Researcher: What is the target?

Modeller: A DUF2255 family protein from Lactobacillus, possibly just one domain of it. The site combines a short strand with neighbouring loops and helices.

Researcher: The binder is a nanobody, numbered sequentially along its chain rather than by an antibody scheme.

Target sequence: MTEWTSEELKDFADVEALQNRPYEDDGKTFEQDIPTWTVPAGGKLYVRGAKGGDTKWVAFGTKNGGQVAVNGKKYEVDYELVTGPAEIEAVTAAFKNKYPAGPILTMMTGKVAESATVKLVKR

Starting binder: QVQLQESGGGLVQAGGSLRLSCAASGNTKWVVYMGWYRQAPGKEREFVAGILYEKITYADSVKGRFTISRDNAKNTVYLQMNSLKPEDTAVYYCAAESRARAGPYWGQGTQVTVSS

A model of the two together, with the target as the first chain:
Amino acid sequence: MTEWTSEELKDFADVEALQNRPYEDDGKTFEQDIPTWTVPAGGKLYVRGAKGGDTKWVAFGTKNGGQVAVNGKKYEVDYELVTGPAEIEAVTAAFKNKYPAGPILTMMTGKVAESATVKLVKR
Amino acid sequence: QVQLQESGGGLVQAGGSLRLSCAASGNTKWVVYMGWYRQAPGKEREFVAGILYEKITYADSVKGRFTISRDNAKNTVYLQMNSLKPEDTAVYYCAAESRARAGPYWGQGTQVTVSS
């Protein structure tokens, strides 16, 4: 289990989205490769499944791990669902601080998205 | 960059109909929200209708009278406005948001005027 460095967290804080690449069951093929909003909070890195934990990428990511990328740098990660209410609330606050008000932020800070809060753990 | 072009505004009598169009161009691949807002003189811009992914939402003041729809092949969103009232008079703006870039993109607006 490798902690994110302050420099790495700043890279993620400074971009609007990371490339999110969870693996399929073969551990090689990406189930998807799409831009995903991300926030650092409390020295950790998070994303959310906007449509909840039933989304395909959350299911494959939590099962198989994946890769995230920022500014051409690639990281192998595990996806851990966050269940603690205080940690979820901190992540919601981080989204509100990073992103402007609007329909996407409203979706990302709603109950459905909160239930699919995912911590990205560097391998 | 996403550019938005509204069309279809004009003058119509109360009870009439208009159809607004908003064509999106540029880097539209990751646009996941398109919606309509309006601003009457001396008032704040207010939400009218929007599509976020597949979910459609309307302001209460237009429910049952306005219908938003999208043609993905043309990257265009429409607002069918029926049973228009003088209080619908405003400049109507199209907005879009992308999952890849923060902040809304706005069109220049199209005037809708509903006479009694």

How do they meet?

Modeller: All structures and binding effects here are computed, not measured. In CDR1, the binder's W30, V32 and Y33 rest against the target's I34, P35, P103 and I104. CDR2 meets the target's K51 and M107, while CDR3 reaches across target P35, W37, E16 and the stretch from Y99 to I104.

Researcher: What would you expect from M34R+A102R as a first step?

Modeller: Stronger predicted binding, so this becomes the incumbent, the best design so far. In CDR3, R102 keeps alanine's backbone hydrogen bond to target E16, adds one to target D14's backbone, and lies against target K98 despite their like charges. The binder's E97 gains a hydrogen bond to target I104's backbone. Binder position 34, in CDR1, makes no lasting contact either way, but neither mutation can be credited alone.

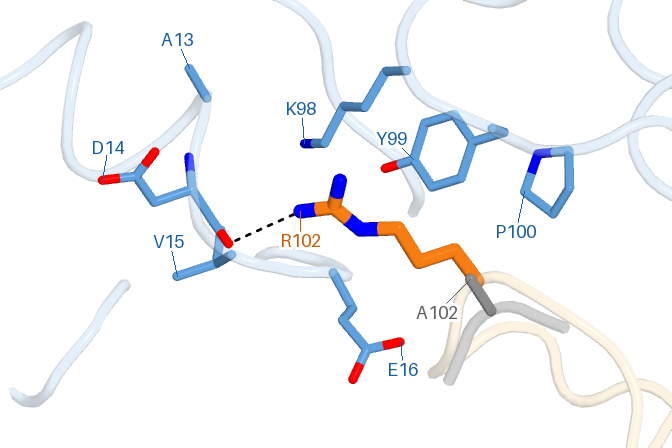
A102R beside target D14, E16 and K98, with the old side chain gray, the new one orange and target residues blue. The close-ups each come from a single predicted structure, whose polar contacts are dashed; the text counts only contacts that most of the models share.

Researcher: After L52I, how well does the binder bind?

Modeller: Less well, by prediction. This CDR2 leucine sits against target P103 and M107. Isoleucine keeps both and also reaches target I104, so the contacts don't explain the loss. Its branching closer to the backbone may fit less comfortably.

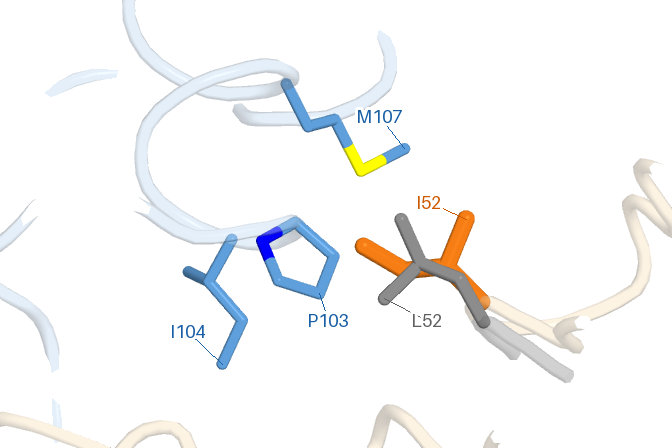
L52I with target P103, I104 and M107.

Researcher: Would Y33W+L52Q compromise the hold on the target?

Modeller: Yes, the predicted hold is far weaker, with no reliable placement of the binder. Both original residues touch target P103, and the leucine also meets target M107. Extra bulk in CDR1 or a polar amide against this hydrophobic patch could be responsible.

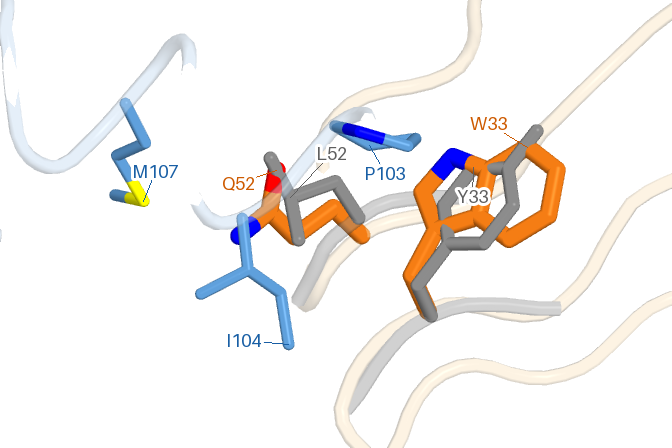
Y33W+L52Q laid onto the earlier design's pose, near target P103, I104 and M107.

Researcher: Would R101S count as affinity-maturing?

Modeller: Yes, predicted affinity improves, and it joins the incumbent. The CDR3 arginine leans on target E16, whereas serine makes a backbone hydrogen bond to target W37. The binder's R102 also gains a hydrogen bond to target A13's backbone. A smaller residue may let the loop settle better, even though arginine's charge looks suited to glutamate.

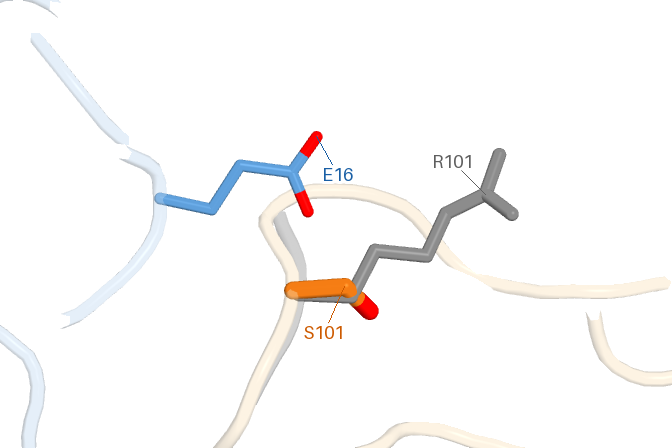
R101S beside target E16.

Researcher: What would you expect from R99W?

Modeller: Expect weaker binding. Tryptophan spreads over target P35, W37, A50, I104, M107 and M108, keeping the backbone bond to W37 but losing arginine's hydrogen bond to P35's backbone. Nearby, binder A100 leaves target P35, binder S101 loses its bond to target W37, and binder R102 trades target A13's backbone for V15's. The large ring seems to gain hydrophobic contact by unsettling CDR3.

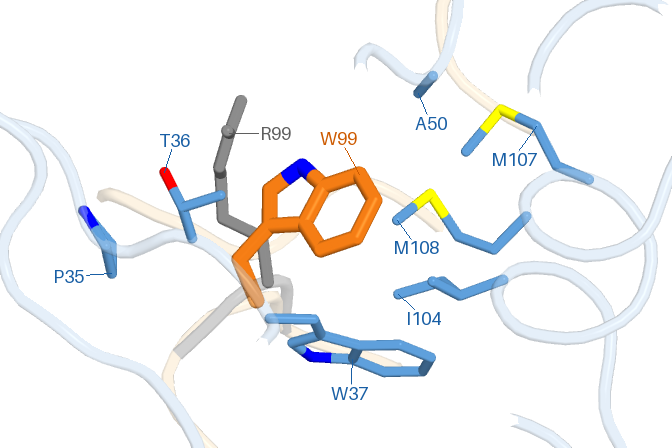
R99W among target P35, W37, A50, I104, M107 and M108.

Researcher: How does the binder fare after L52A+S101R?

Modeller: Far worse in the prediction, and its position becomes uncertain. Alanine removes most of the side chain that meets target M107, while arginine replaces the serine bonded to target W37. An earlier incumbent docks with that same arginine, so I suspect the shortened residue 52 of the binder.

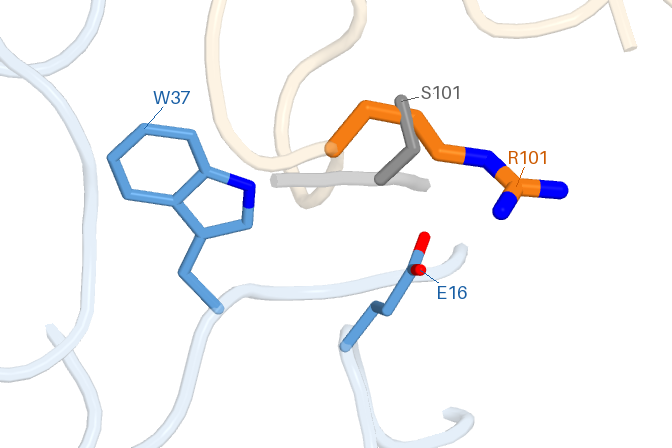
S101R laid onto the earlier design's pose, near target E16 and W37.

Researcher: Would S98N compromise the hold?

Modeller: Yes, the modelled hold weakens greatly. Serine and asparagine alike only graze target W37 and I104. The binder's R102 loses its bond to target D14's backbone and picks up contact with target P100. These modest shifts hardly explain so large a loss, though CDR3 may need a small residue here to keep its shape.

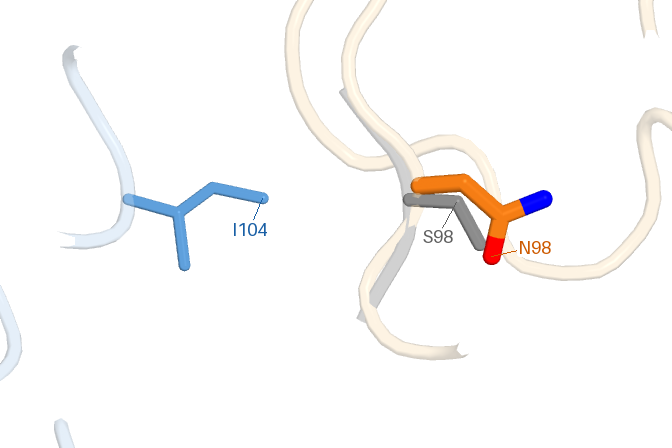
S98N near target I104.

Researcher: Is R102M an affinity-maturing mutation?

Modeller: No, predicted affinity falls sharply. Methionine still lies against target E16, K98 and Y99, and it removes the like-charge pairing with K98. But the hydrogen bonds to the backbones of target A13 and D14 disappear, as does the bond from this residue's own backbone to target E16. Hydrophobic contact alone appears insufficient here.

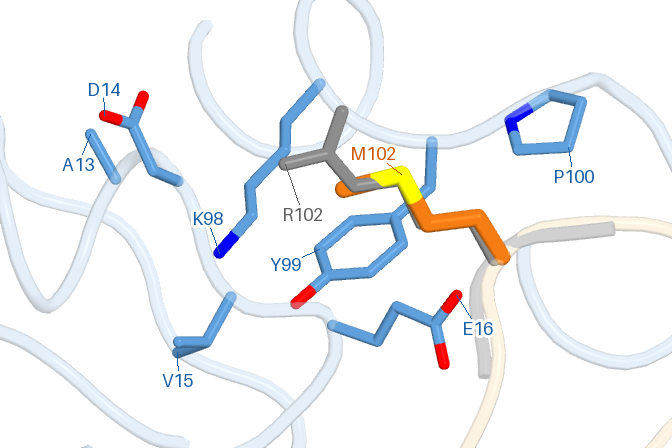
R102M with target A13, D14, E16, K98 and Y99.

Researcher: And what would you expect from R102A?

Modeller: Expect roughly unchanged binding, and the incumbent stays. Alanine also gives up the bonds to target A13 and D14, yet keeps the backbone bond to target E16 and contact with E16 and Y99. That backbone bond, shared with arginine and missing with methionine, may be what matters. It also cautions against crediting arginine's side chain for the first step.

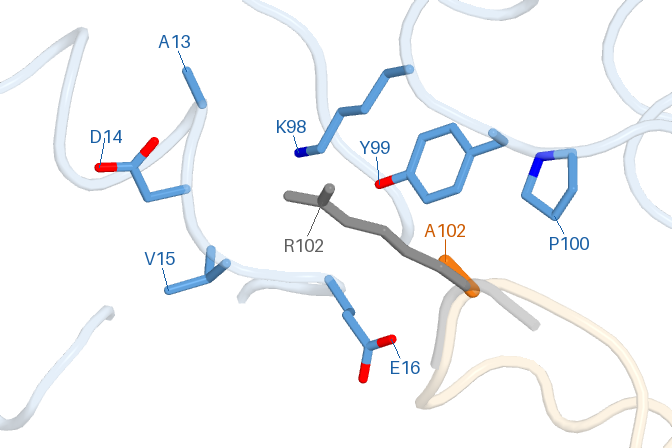
R102A with target A13, D14, E16, K98 and Y99.

Researcher: After E97W+R99M, how well does it bind?

Modeller: Far less well, as modelled. Tryptophan covers target G102, P103 and I104 as glutamate does, but loses the hydrogen bond to I104's backbone. Methionine touches target W37 and I104 but drops the bond to P35's backbone, and binder S101 loses its bond to target W37. Giving up these polar anchors probably hurts, though the two mutations' shares are unknown.

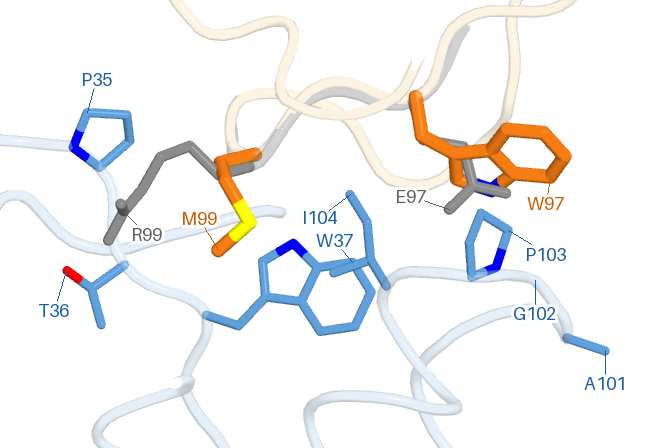
E97W+R99M near target P35, W37, G102, P103 and I104.

Researcher: Would L52D compromise the hold?

Modeller: Yes, severely by prediction, with no dependable docking arrangement. Aspartate puts a short, charged side chain where leucine meets target M107. Shedding water from that charge against a nonpolar surface would be costly, which plausibly explains the result.

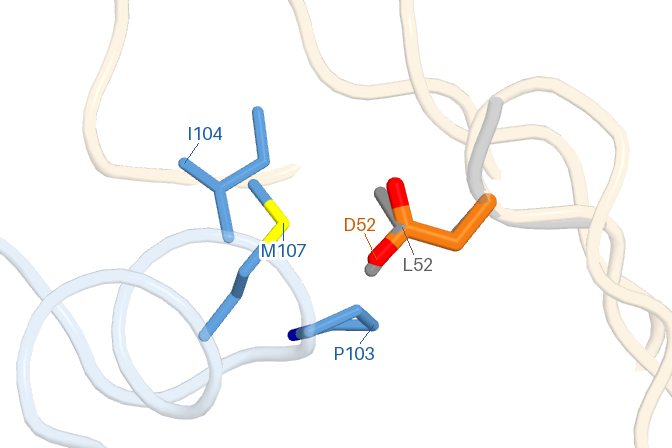
L52D laid onto the earlier design's pose, near target P103, I104 and M107.

Researcher: Would Y33G mature affinity?

Modeller: No, it erodes predicted affinity heavily. The tyrosine lies against target P103, and glycine keeps no stable contact. The binder's R102 gains a bond to target V15's backbone, apparently without compensating. Aromatic rings pair well with proline, and glycine may also loosen CDR1.

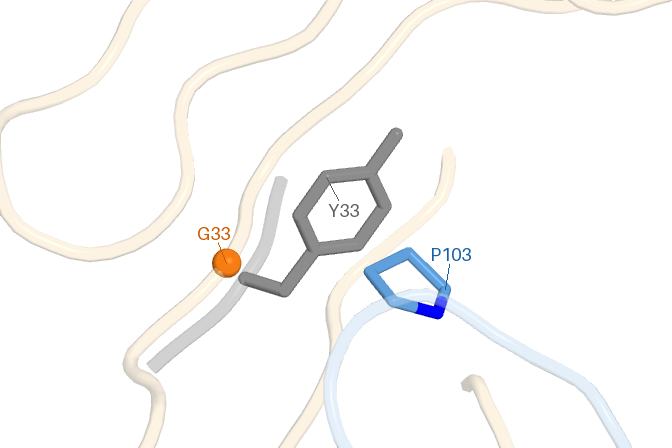
Y33G beside target P103.

Researcher: What would you expect from G103S+P104A?

Modeller: About the same predicted binding, so neither is carried forward. These CDR3 residues only brush target P100, and their replacements make no persistent contact. The binder's S101 gains a hydrogen bond to target E16 without evident benefit. This edge of the loop seems tolerant of small residues.

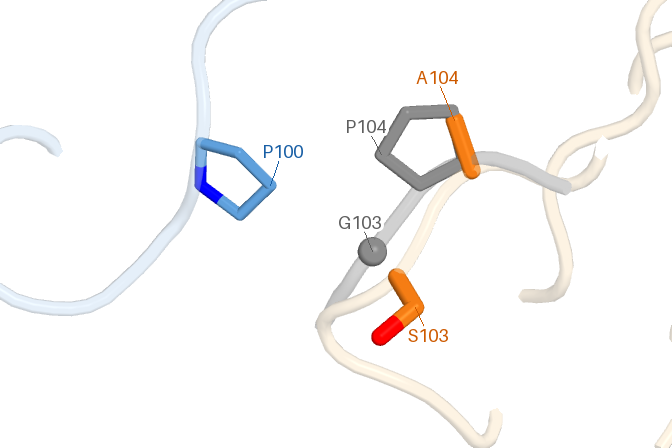
G103S+P104A near target P100.

Researcher: After G103Y, how well does the binder bind?

Modeller: Better, by prediction, and this becomes the incumbent. Where glycine only skims target P100, tyrosine rests against it. Its ring probably supplies a broad face for the proline that glycine cannot.

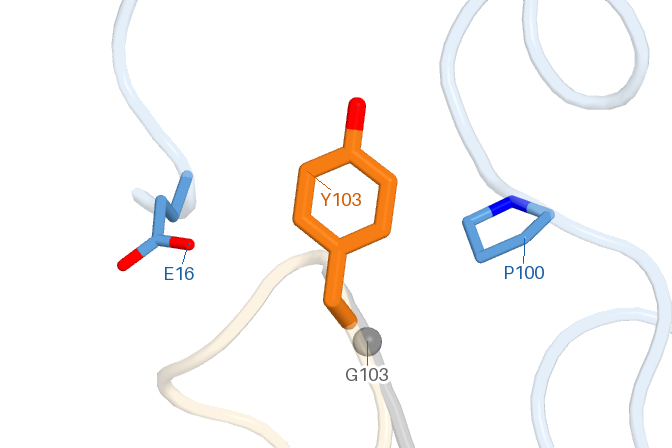
G103Y with target E16 and P100.

Researcher: Would L52Y+Y53Q compromise the hold?

Modeller: Yes, the computed hold is much weaker, and the binder has no trustworthy placement. In the incumbent, L52 meets target P103 and M107, and Y53 meets target K51 and M107. The pair enlarges the first residue and strips the ring from the second, and either could spoil CDR2's fit.

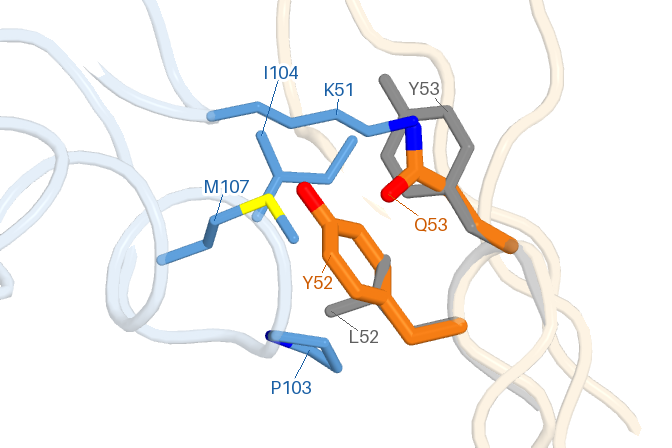
L52Y+Y53Q laid onto the earlier design's pose, near target K51, P103, I104 and M107.

Researcher: Would Y53R be affinity-maturing?

Modeller: No, predicted affinity drops steeply, and the binding geometry is again uncertain. Tyrosine can lie against both target M107 and the hydrocarbon stem of target K51. Arginine might be repelled by that lysine, but glutamine also lacks the ring, so its loss may be the common problem.

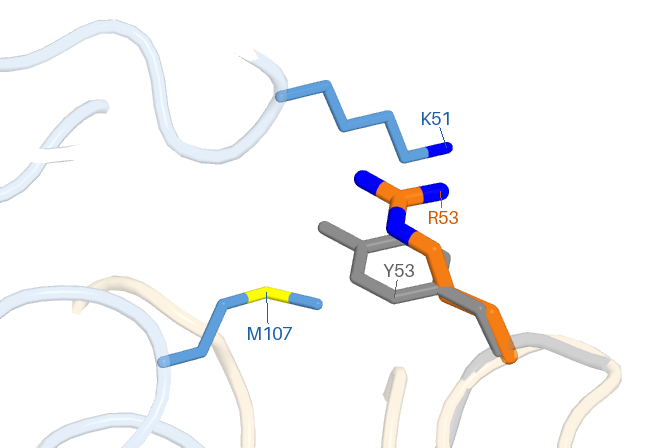
Y53R laid onto the earlier design's pose, near target K51 and M107.

Researcher: Which design is best overall?

Modeller: The one carrying M34R+R101S+A102R+G103Y. It is predicted to bind far better than the start, with a confidently modelled interface.

Final binder: QVQLQESGGGLVQAGGSLRLSCAASGNTKWVVYRGWYRQAPGKEREFVAGILYEKITYADSVKGRFTISRDNAKNTVYLQMNSLKPEDTAVYYCAAESRASRYPYWGQGTQVTVSS

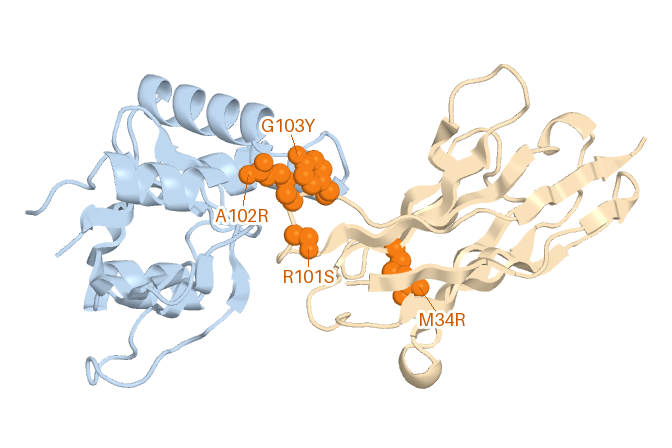
The final complex, with the target pale blue, the binder pale orange and the side chains that differ from the start as orange spheres.

Researcher: What does this target want from a binder?

Modeller: The predictions favor well-fitted nonpolar cover for target P103, I104 and M107, supplied by the binder's V32, Y33, L52 and Y53. Leucine at 52 outperforms even isoleucine, and tyrosine is favored at 33 and 53. The binder's W30 covers target I34 and P35, though no step varies it.

In CDR3, they favor E97 and R99 for hydrogen bonds to the backbone of target I104 and P35, serine at 98 and 101, and tyrosine at 103 against target P100. Binder position 102 accepts arginine or alanine, both preserving the backbone bond to target E16.

They disfavor charged replacements at binder positions 52 and 53, glycine at 33, and hydrophobic swaps that cost CDR3 its hydrogen bonds, even when those swaps touch more of the target.